A tyrosine sits on a loop at the edge of a set of strands, next to a patch of nonpolar side chains. It marks the binding site on this target, a bacterial DUF3598 domain-containing protein, and the starting design, a 75-residue minibinder, meets it with two helices. All structures and outcomes here are computed, not measured.

Target: MKERESAPTQNWNSFWNFHLGAWSGKWSRYQPTGELSETFLSCRSFSADPHKKCINQLNQYLYDDGQNVKKEWNYSFLEHCKEDGFMHPASDYMRGLAFKNGAAAWLVPQLILNQYFPMELFLANKNVRLSVGMLYGLNGALERIACIREQRNNLVQSTWSDDVQMIPSWDIGNNWRGITNTIDATLNRSRVAGTFEMTSQPGDNEYFFPDNIILRCPERLSFNKPFAISSIWLESNNQLRTIMASYGADSSLIDVRLQHLSR

Starting binder: SEEEEQRRRDLIQKFESVFKLMKFVKKTGGFPGVDPEEKLERMEDILEEMREAGVDPKILEEAQRTIDELRKEYS

Predicted structure:
Amino acid sequence: MKERESAPTQNWNSFWNFHLGAWSGKWSRYQPTGELSETFLSCRSFSADPHKKCINQLNQYLYDDGQNVKKEWNYSFLEHCKEDGFMHPASDYMRGLAFKNGAAAWLVPQLILNQYFPMELFLANKNVRLSVGMLYGLNGALERIACIREQRNNLVQSTWSDDVQMIPSWDIGNNWRGITNTIDATLNRSRVAGTFEMTSQPGDNEYFFPDNIILRCPERLSFNKPFAISSIWLESNNQLRTIMASYGADSSLIDVRLQHLSR
Amino acid sequence: SEEEEQRRRDLIQKFESVFKLMKFVKKTGGFPGVDPEEKLERMEDILEEMREAGVDPKILEEAQRTIDELRKEYS
Repeated sequence: MKERESAPTQNWNSFWNFHLGAWSGKWSRYQPTGELSETFLSCRSFSADPHKKCINQLNQYLYDDGQNVKKEWNYSFLEHCKEDGFMHPASDYMRGLAFKNGAAAWLVPQLILNQYFPMELFLANKNVRLSVGMLYGLNGALERIACIREQRNNLVQSTWSDDVQMIPSWDIGNNWRGITNTIDATLNRSRVAGTFEMTSQPGDNEYFFPDNIILRCPERLSFNKPFAISSIWLESNNQLRTIMASYGADSSLIDVRLQHLSR
Repeated sequence: SEEEEQRRRDLIQKFESVFKLMKFVKKTGGFPGVDPEEKLERMEDILEEMREAGVDPKILEEAQRTIDELRKEYS
């Protein structure tokens, strides 16, 4: 009888099976108004023992002034694979929830009064990865957003454009069909057929980054009010990828939903 | 008053939240959406509010030491 992989172990393996290796990228940070505030280059490198129980991460940053910064740390399966997601060794209050195809969310499981609320949402396809990040401040207002566009170091051709300015809004279009994958707050997974689900809510900001990447997020989070944060990537005219983290009226995470849709 | 004590607790929680964020940035080099200097200034502002609210002097001294250590790195 084969033992079934536990949900926490499946979550750990889903992240590392995809993300190991080296990722070169560009970070762009923006004010909530959409104004560009900073850009810089990075390489985020992940290596592991053969069983993926010990992970080393090396981040290298190259800033516009030529400053080069390196940071290095480790994850251990024993310490960081938690029942509600994997934990970052520098942050005991955030959890990572990971899909098998590289999509993932780094998030806080509950909005708490008088605490910052950071989040990073990942979308990926094989050798390319993007993330959108945001920070909500102590009063619940959106303080900053970011877009990171990355590719594996071994690619010869650049995948992402050099553009950093936000672009005008554009229409996602219709007739999207495909698969919705869901991970809930206790790491239960489900998979169903579906159509495009990401609808803007009143009070949401909508940010259009280069390379057809969208972030939808509230201008302000309120304690004990439902909210959702999502990213959308029109990878090509007929391939759409979305990820959404949804929180309930109790300020707790309900689930993270990933859609891969075609038309 | 109960209201004054709640305000003191709230300010301490806010300070600790910014400190946790700064520890993450120190370890990893950054987080999308975090400016370290802006957060360090926020910690200084919160500490001043803690003084005005009458937070325990021992807590104020520890918070000031935390800021001073971070200032060496980000100034």

That tyrosine is the target's Tyr116. The binder's first helix runs past it, a loop lies across the target's strands, and the second helix brings charged residues up to the target's Glu143 and Arg144. Each step makes one mutation in the template, the best design so far.

The first step, T28S, scores level with the template. The binder's Thr28, at the end of the first helix, packs on the target's Trp73 and makes a backbone hydrogen bond to Tyr61. Serine keeps both and adds a backbone bond to Asn59, so threonine's methyl group seems dispensable.

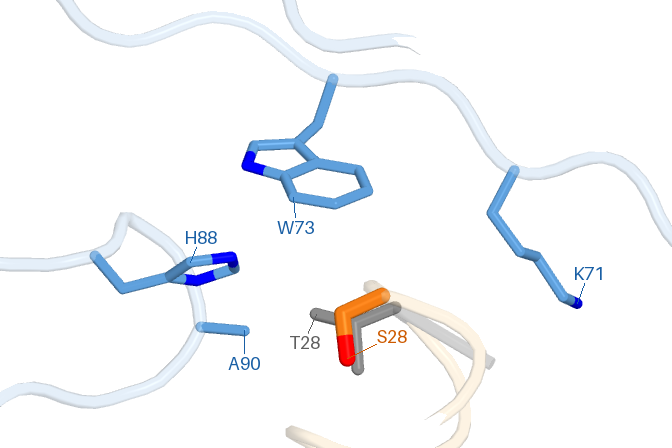
T28S near the target's Lys71, Trp73, His88 and Ala90, with the old side chain gray, the new one orange and target residues blue. These views use one predicted model apiece and draw its polar contacts as dashes; the discussion ignores those that don't recur across predictions.

Next door, K27Q leaves the modelled interaction about the same. Lysine and glutamine both rest on the target's Ala90, a contact that apparently needs no positive charge.

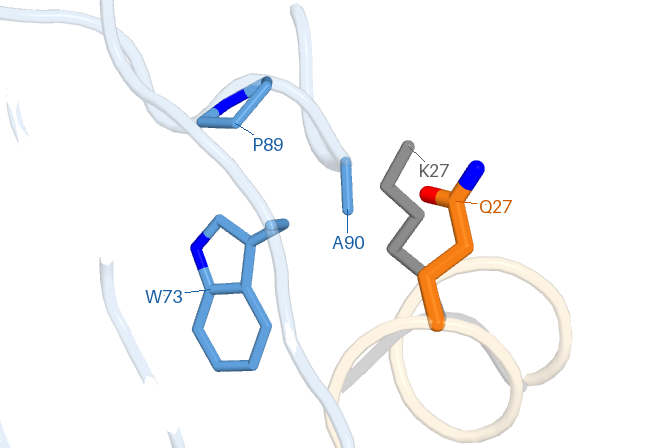
K27Q beside the target's Trp73, Pro89 and Ala90.

With L21Q, the modelled interaction gets much weaker. The binder's Leu21 reaches from the first helix to the target's Tyr116 and Leu135, while the glutamine variant has no reliably predicted placement. Burying a polar amide against these side chains probably costs it hydrogen bonds to water without replacing them.

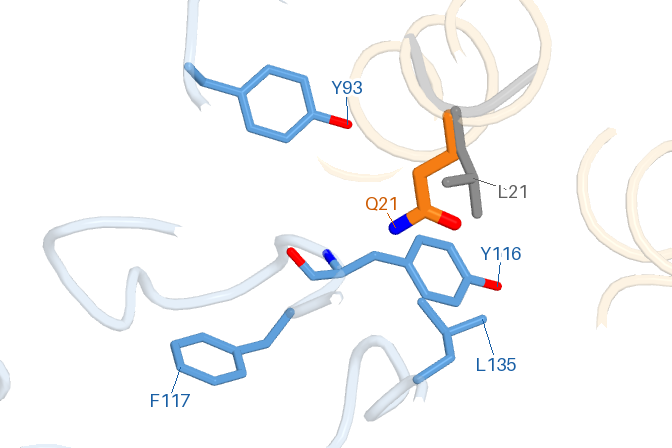
L21Q, laid onto the template's pose, with the target's Tyr93, Tyr116, Phe117 and Leu135.

T28Y scores far below the template. Tyrosine keeps threonine's contacts and also reaches the target's His88 and Ala90, but in the binder's loop Phe31 loses Met119 and Pro32 trades Ile148 for Gly133. The bulky ring may be nudging that loop out of place.

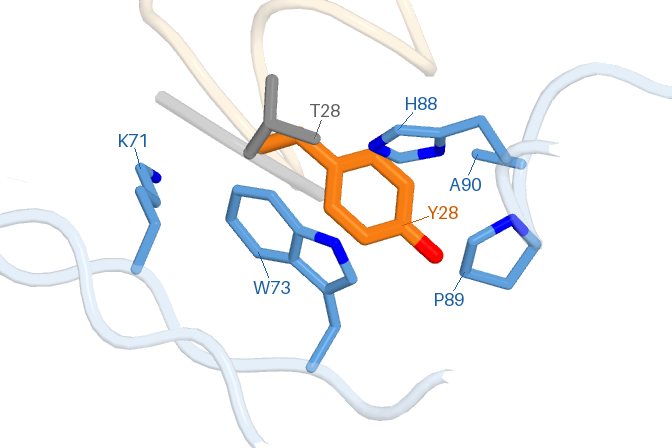
T28Y among the target's Lys71, Trp73, His88, Pro89 and Ala90.

On the second helix, R42E makes the modelled interaction weaker. The binder's Arg42 hydrogen-bonds to the target's Tyr116 and forms a salt bridge with Glu143. Glutamate keeps a bond to the tyrosine but loses the bridge, and its negative charge is likely unwelcome near Glu143.

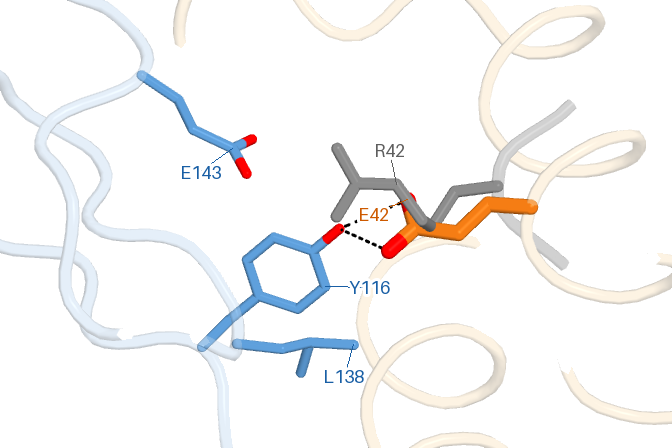
R42E with the target's Tyr116, Leu138 and Glu143.

L21K lands far below the template. Leucine's packing on the target's Tyr116 and Leu135 gives way to a complex that cannot be predicted with confidence. A charge is presumably hard to bury on this nonpolar surface.

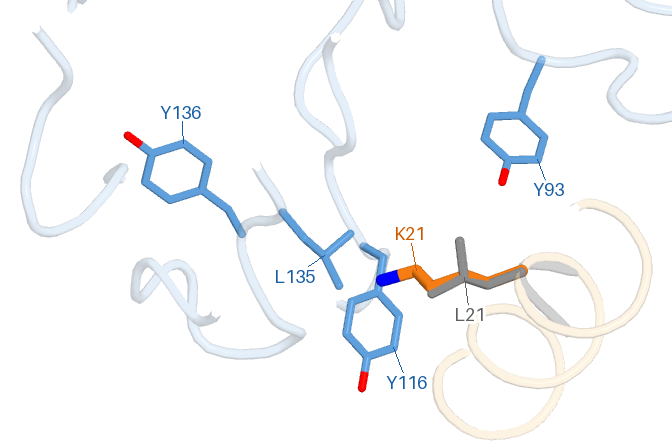
L21K, overlaid on the template's pose, near the target's Tyr93, Tyr116, Leu135 and Tyr136.

K20R makes little difference to the modelled interaction. Both long, positive side chains lie against the target's Tyr93, and they appear interchangeable here.

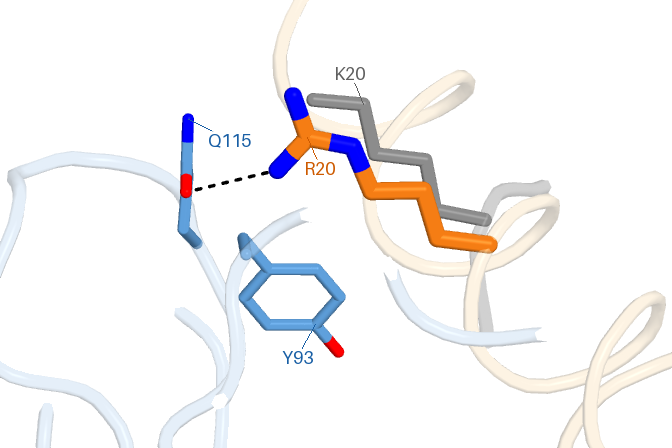
K20R next to the target's Tyr93 and Gln115.

With E38A, the modelled interaction gets stronger, and this design becomes the template. The binder's Glu38, on the second helix, forms a salt bridge with the target's Arg144, whereas alanine has no lasting contact. Meanwhile the binder's loop rearranges. Gly30 gains a backbone hydrogen bond to the target's Arg29, Phe31 reaches Gly133, and Pro32 leaves Trp27, Glu120 and Ile148 for Leu135. The loop's new seating may be worth more than the salt bridge.

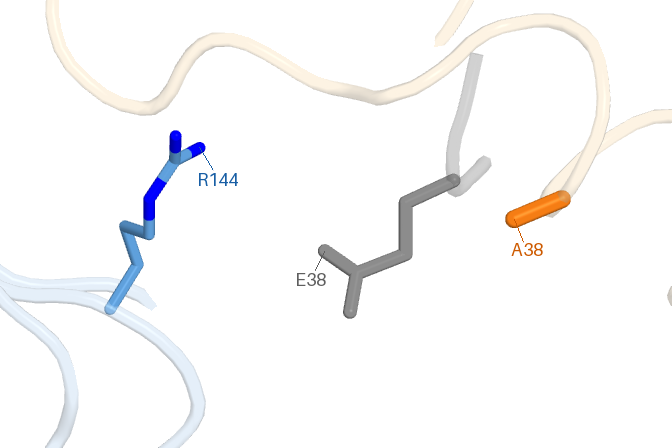
E38A opposite the target's Arg144.

P32F scores above that template and replaces it, so later steps carry E38A+P32F. The binder's Pro32 touches the target's Leu135 and makes a backbone hydrogen bond to Arg144. Phenylalanine gives up that bond but covers both Leu135 and Pro118, plausibly burying more nonpolar surface. Elsewhere in the binder, Lys39 picks up packing on the target's Tyr116, Asp10 lets go of Asn114, and Gln13 moves its hydrogen bond from Asn114 to the backbone of Leu113.

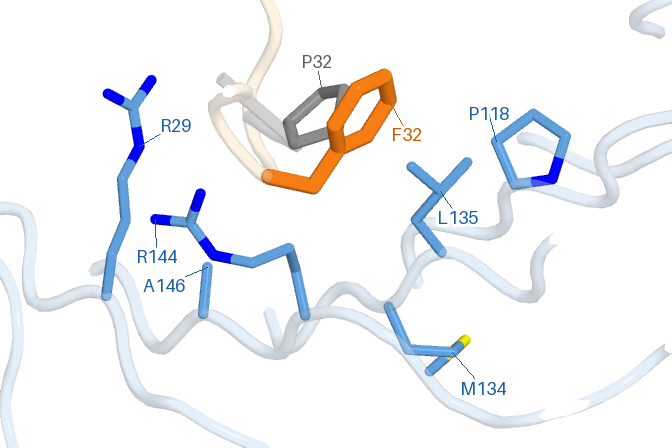
P32F with the target's Arg29, Pro118, Met134, Leu135, Arg144 and Ala146.

L21F leaves the modelled interaction much weaker. Phenylalanine still packs on the target's Tyr116 and Leu135, but the binder's Ser17 shifts its hydrogen bond from the backbone of Tyr116 to that of Asn114, and Phe31 loses Met94 and Met119. A new salt bridge from the binder's Lys20 to Asp92 does not make up the difference. Being nonpolar is evidently not enough, and the ring may be too bulky.

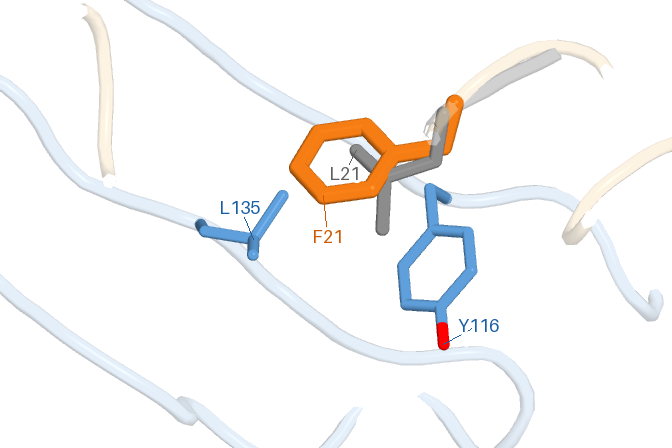
L21F against the target's Tyr116 and Leu135.

R42Y scores about even with the template. By now the binder's Arg42 only grazes the target's Leu138, so there is no salt bridge to lose. Tyrosine packs on Leu138, while the binder's first helix sheds contacts with Tyr93, Gln115 and the backbone of Tyr116. The gains and losses may cancel, and a neutral ring avoids the charge repulsion suspected for glutamate.

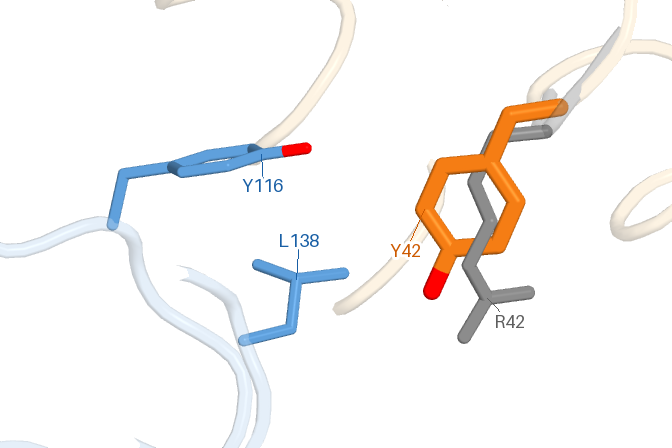
R42Y near the target's Tyr116 and Leu138.

Under L21W, the modelled interaction gets far weaker, and the binder has no dependable predicted position. Tryptophan is larger still than phenylalanine. Together, the mutations here suggest that the space against the target's Tyr116 and Leu135 selects for both nonpolar character and leucine's size.

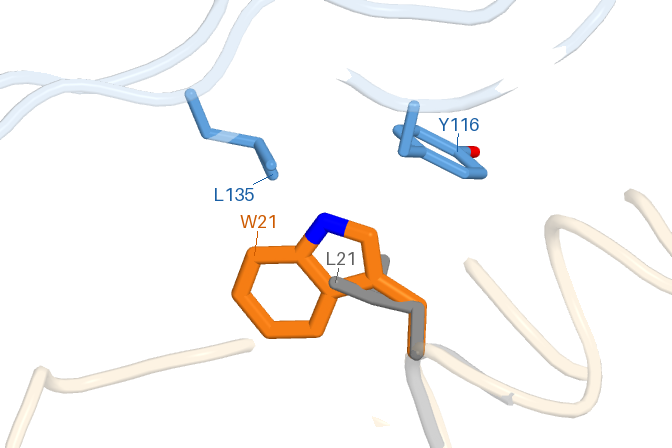
L21W, placed on the template's pose, beside the target's Tyr116 and Leu135.

G33Q scores below the template. Gly33, in the binder's loop, makes a backbone hydrogen bond to the target's Arg144. Glutamine loses it and merely brushes the target's Arg29 and Glu38. The binder's Phe31 also slides from Met94 and Met119 to Ala146 and Ile148, and Phe32 picks up Met134. Glycine may permit a backbone shape that a residue with a side chain finds awkward.

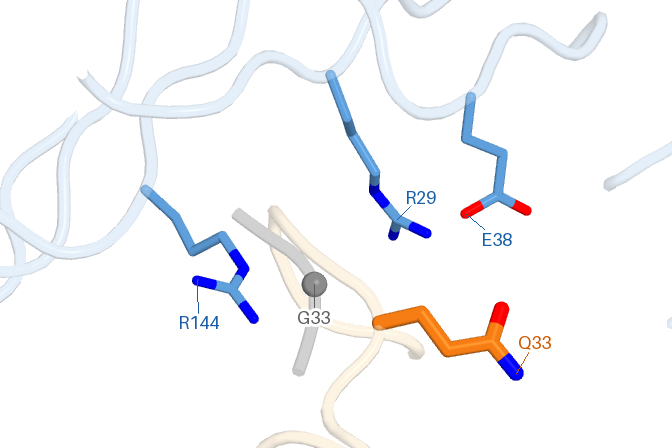
G33Q with the target's Arg29, Glu38 and Arg144.

With I46L, the modelled interaction is essentially unchanged. The binder's Ile46, on the second helix, hardly reaches the target's Leu138, and leucine makes no stable contact, so this position seems peripheral.

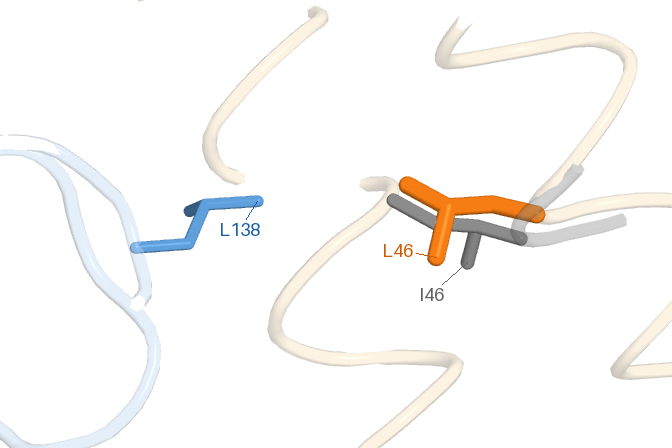
I46L near the target's Leu138.

K27L scores on a par with the template. The binder's Lys27 now packs on the target's Trp73 as well as Ala90, and leucine does the same, though the binder's Lys20 loses Tyr93. As with glutamine, the carbon portion of the side chain seems to do the work.

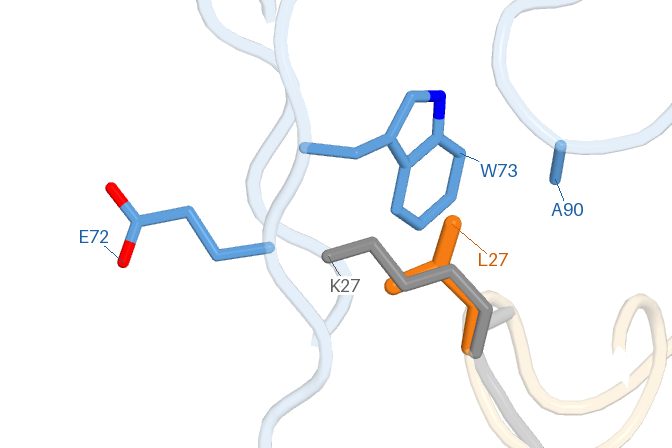
K27L by the target's Glu72, Trp73 and Ala90.

T28R makes the modelled interaction much weaker. Arginine forms salt bridges with the target's Glu38 and Asp65 and contacts Tyr63 and Gln67, but these belong to a different pose. Threonine's contacts with Tyr61 and Trp73 are gone, as is the backbone bond from the binder's Lys26 to Lys71. Like tyrosine, arginine is probably too large for the original spot.

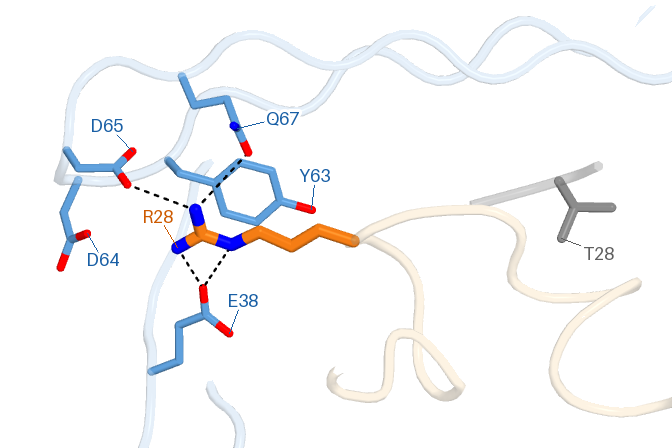
T28R, with the template laid onto the new pose, among the target's Glu38, Tyr63, Asp64, Asp65 and Gln67.

The best design overall is E38A+P32F, which scores far above the start and has a confidently predicted interface.

Final binder: SEEEEQRRRDLIQKFESVFKLMKFVKKTGGFFGVDPEAKLERMEDILEEMREAGVDPKILEEAQRTIDELRKEYS

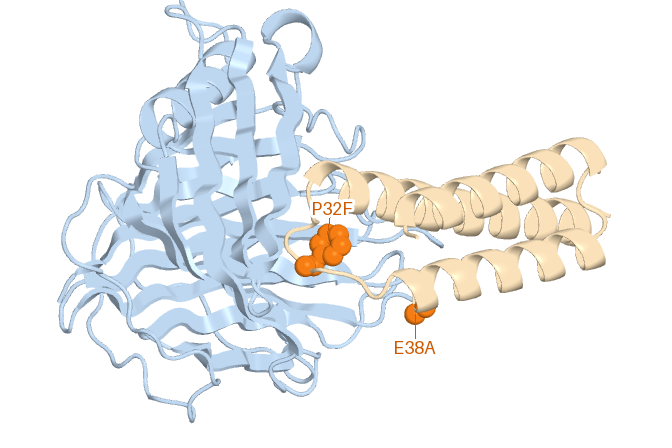
The whole final complex, with the target pale blue, the binder pale orange and the side chains that differ from the start as orange spheres.

For this target, the predictions favor a binder with leucine at position 21, against the target's Tyr116 and Leu135, and disfavor the polar, charged and aromatic replacements tried there. Position 28 does best with a small residue, threonine or serine, beside the target's Tyr61 and Trp73. Bulky side chains fare badly there even when they make new contacts.

In the binder's loop, the predictions favor phenylalanine at 32, covering the target's Pro118 and Leu135, and glycine at 33, with its backbone bonded to Arg144. The binder's Phe31 on Met94 and Met119, Phe24 on the loop around Ala90, and Lys39 paired with Glu143 also form part of the modelled interface, though none was mutated. On the second helix, alanine is preferred to glutamate at 38, and a negative charge at 42 is best avoided. Binder positions 20, 27 and 46 tolerate the mutations tried, leaving the strictest predicted demands at 21 and 28.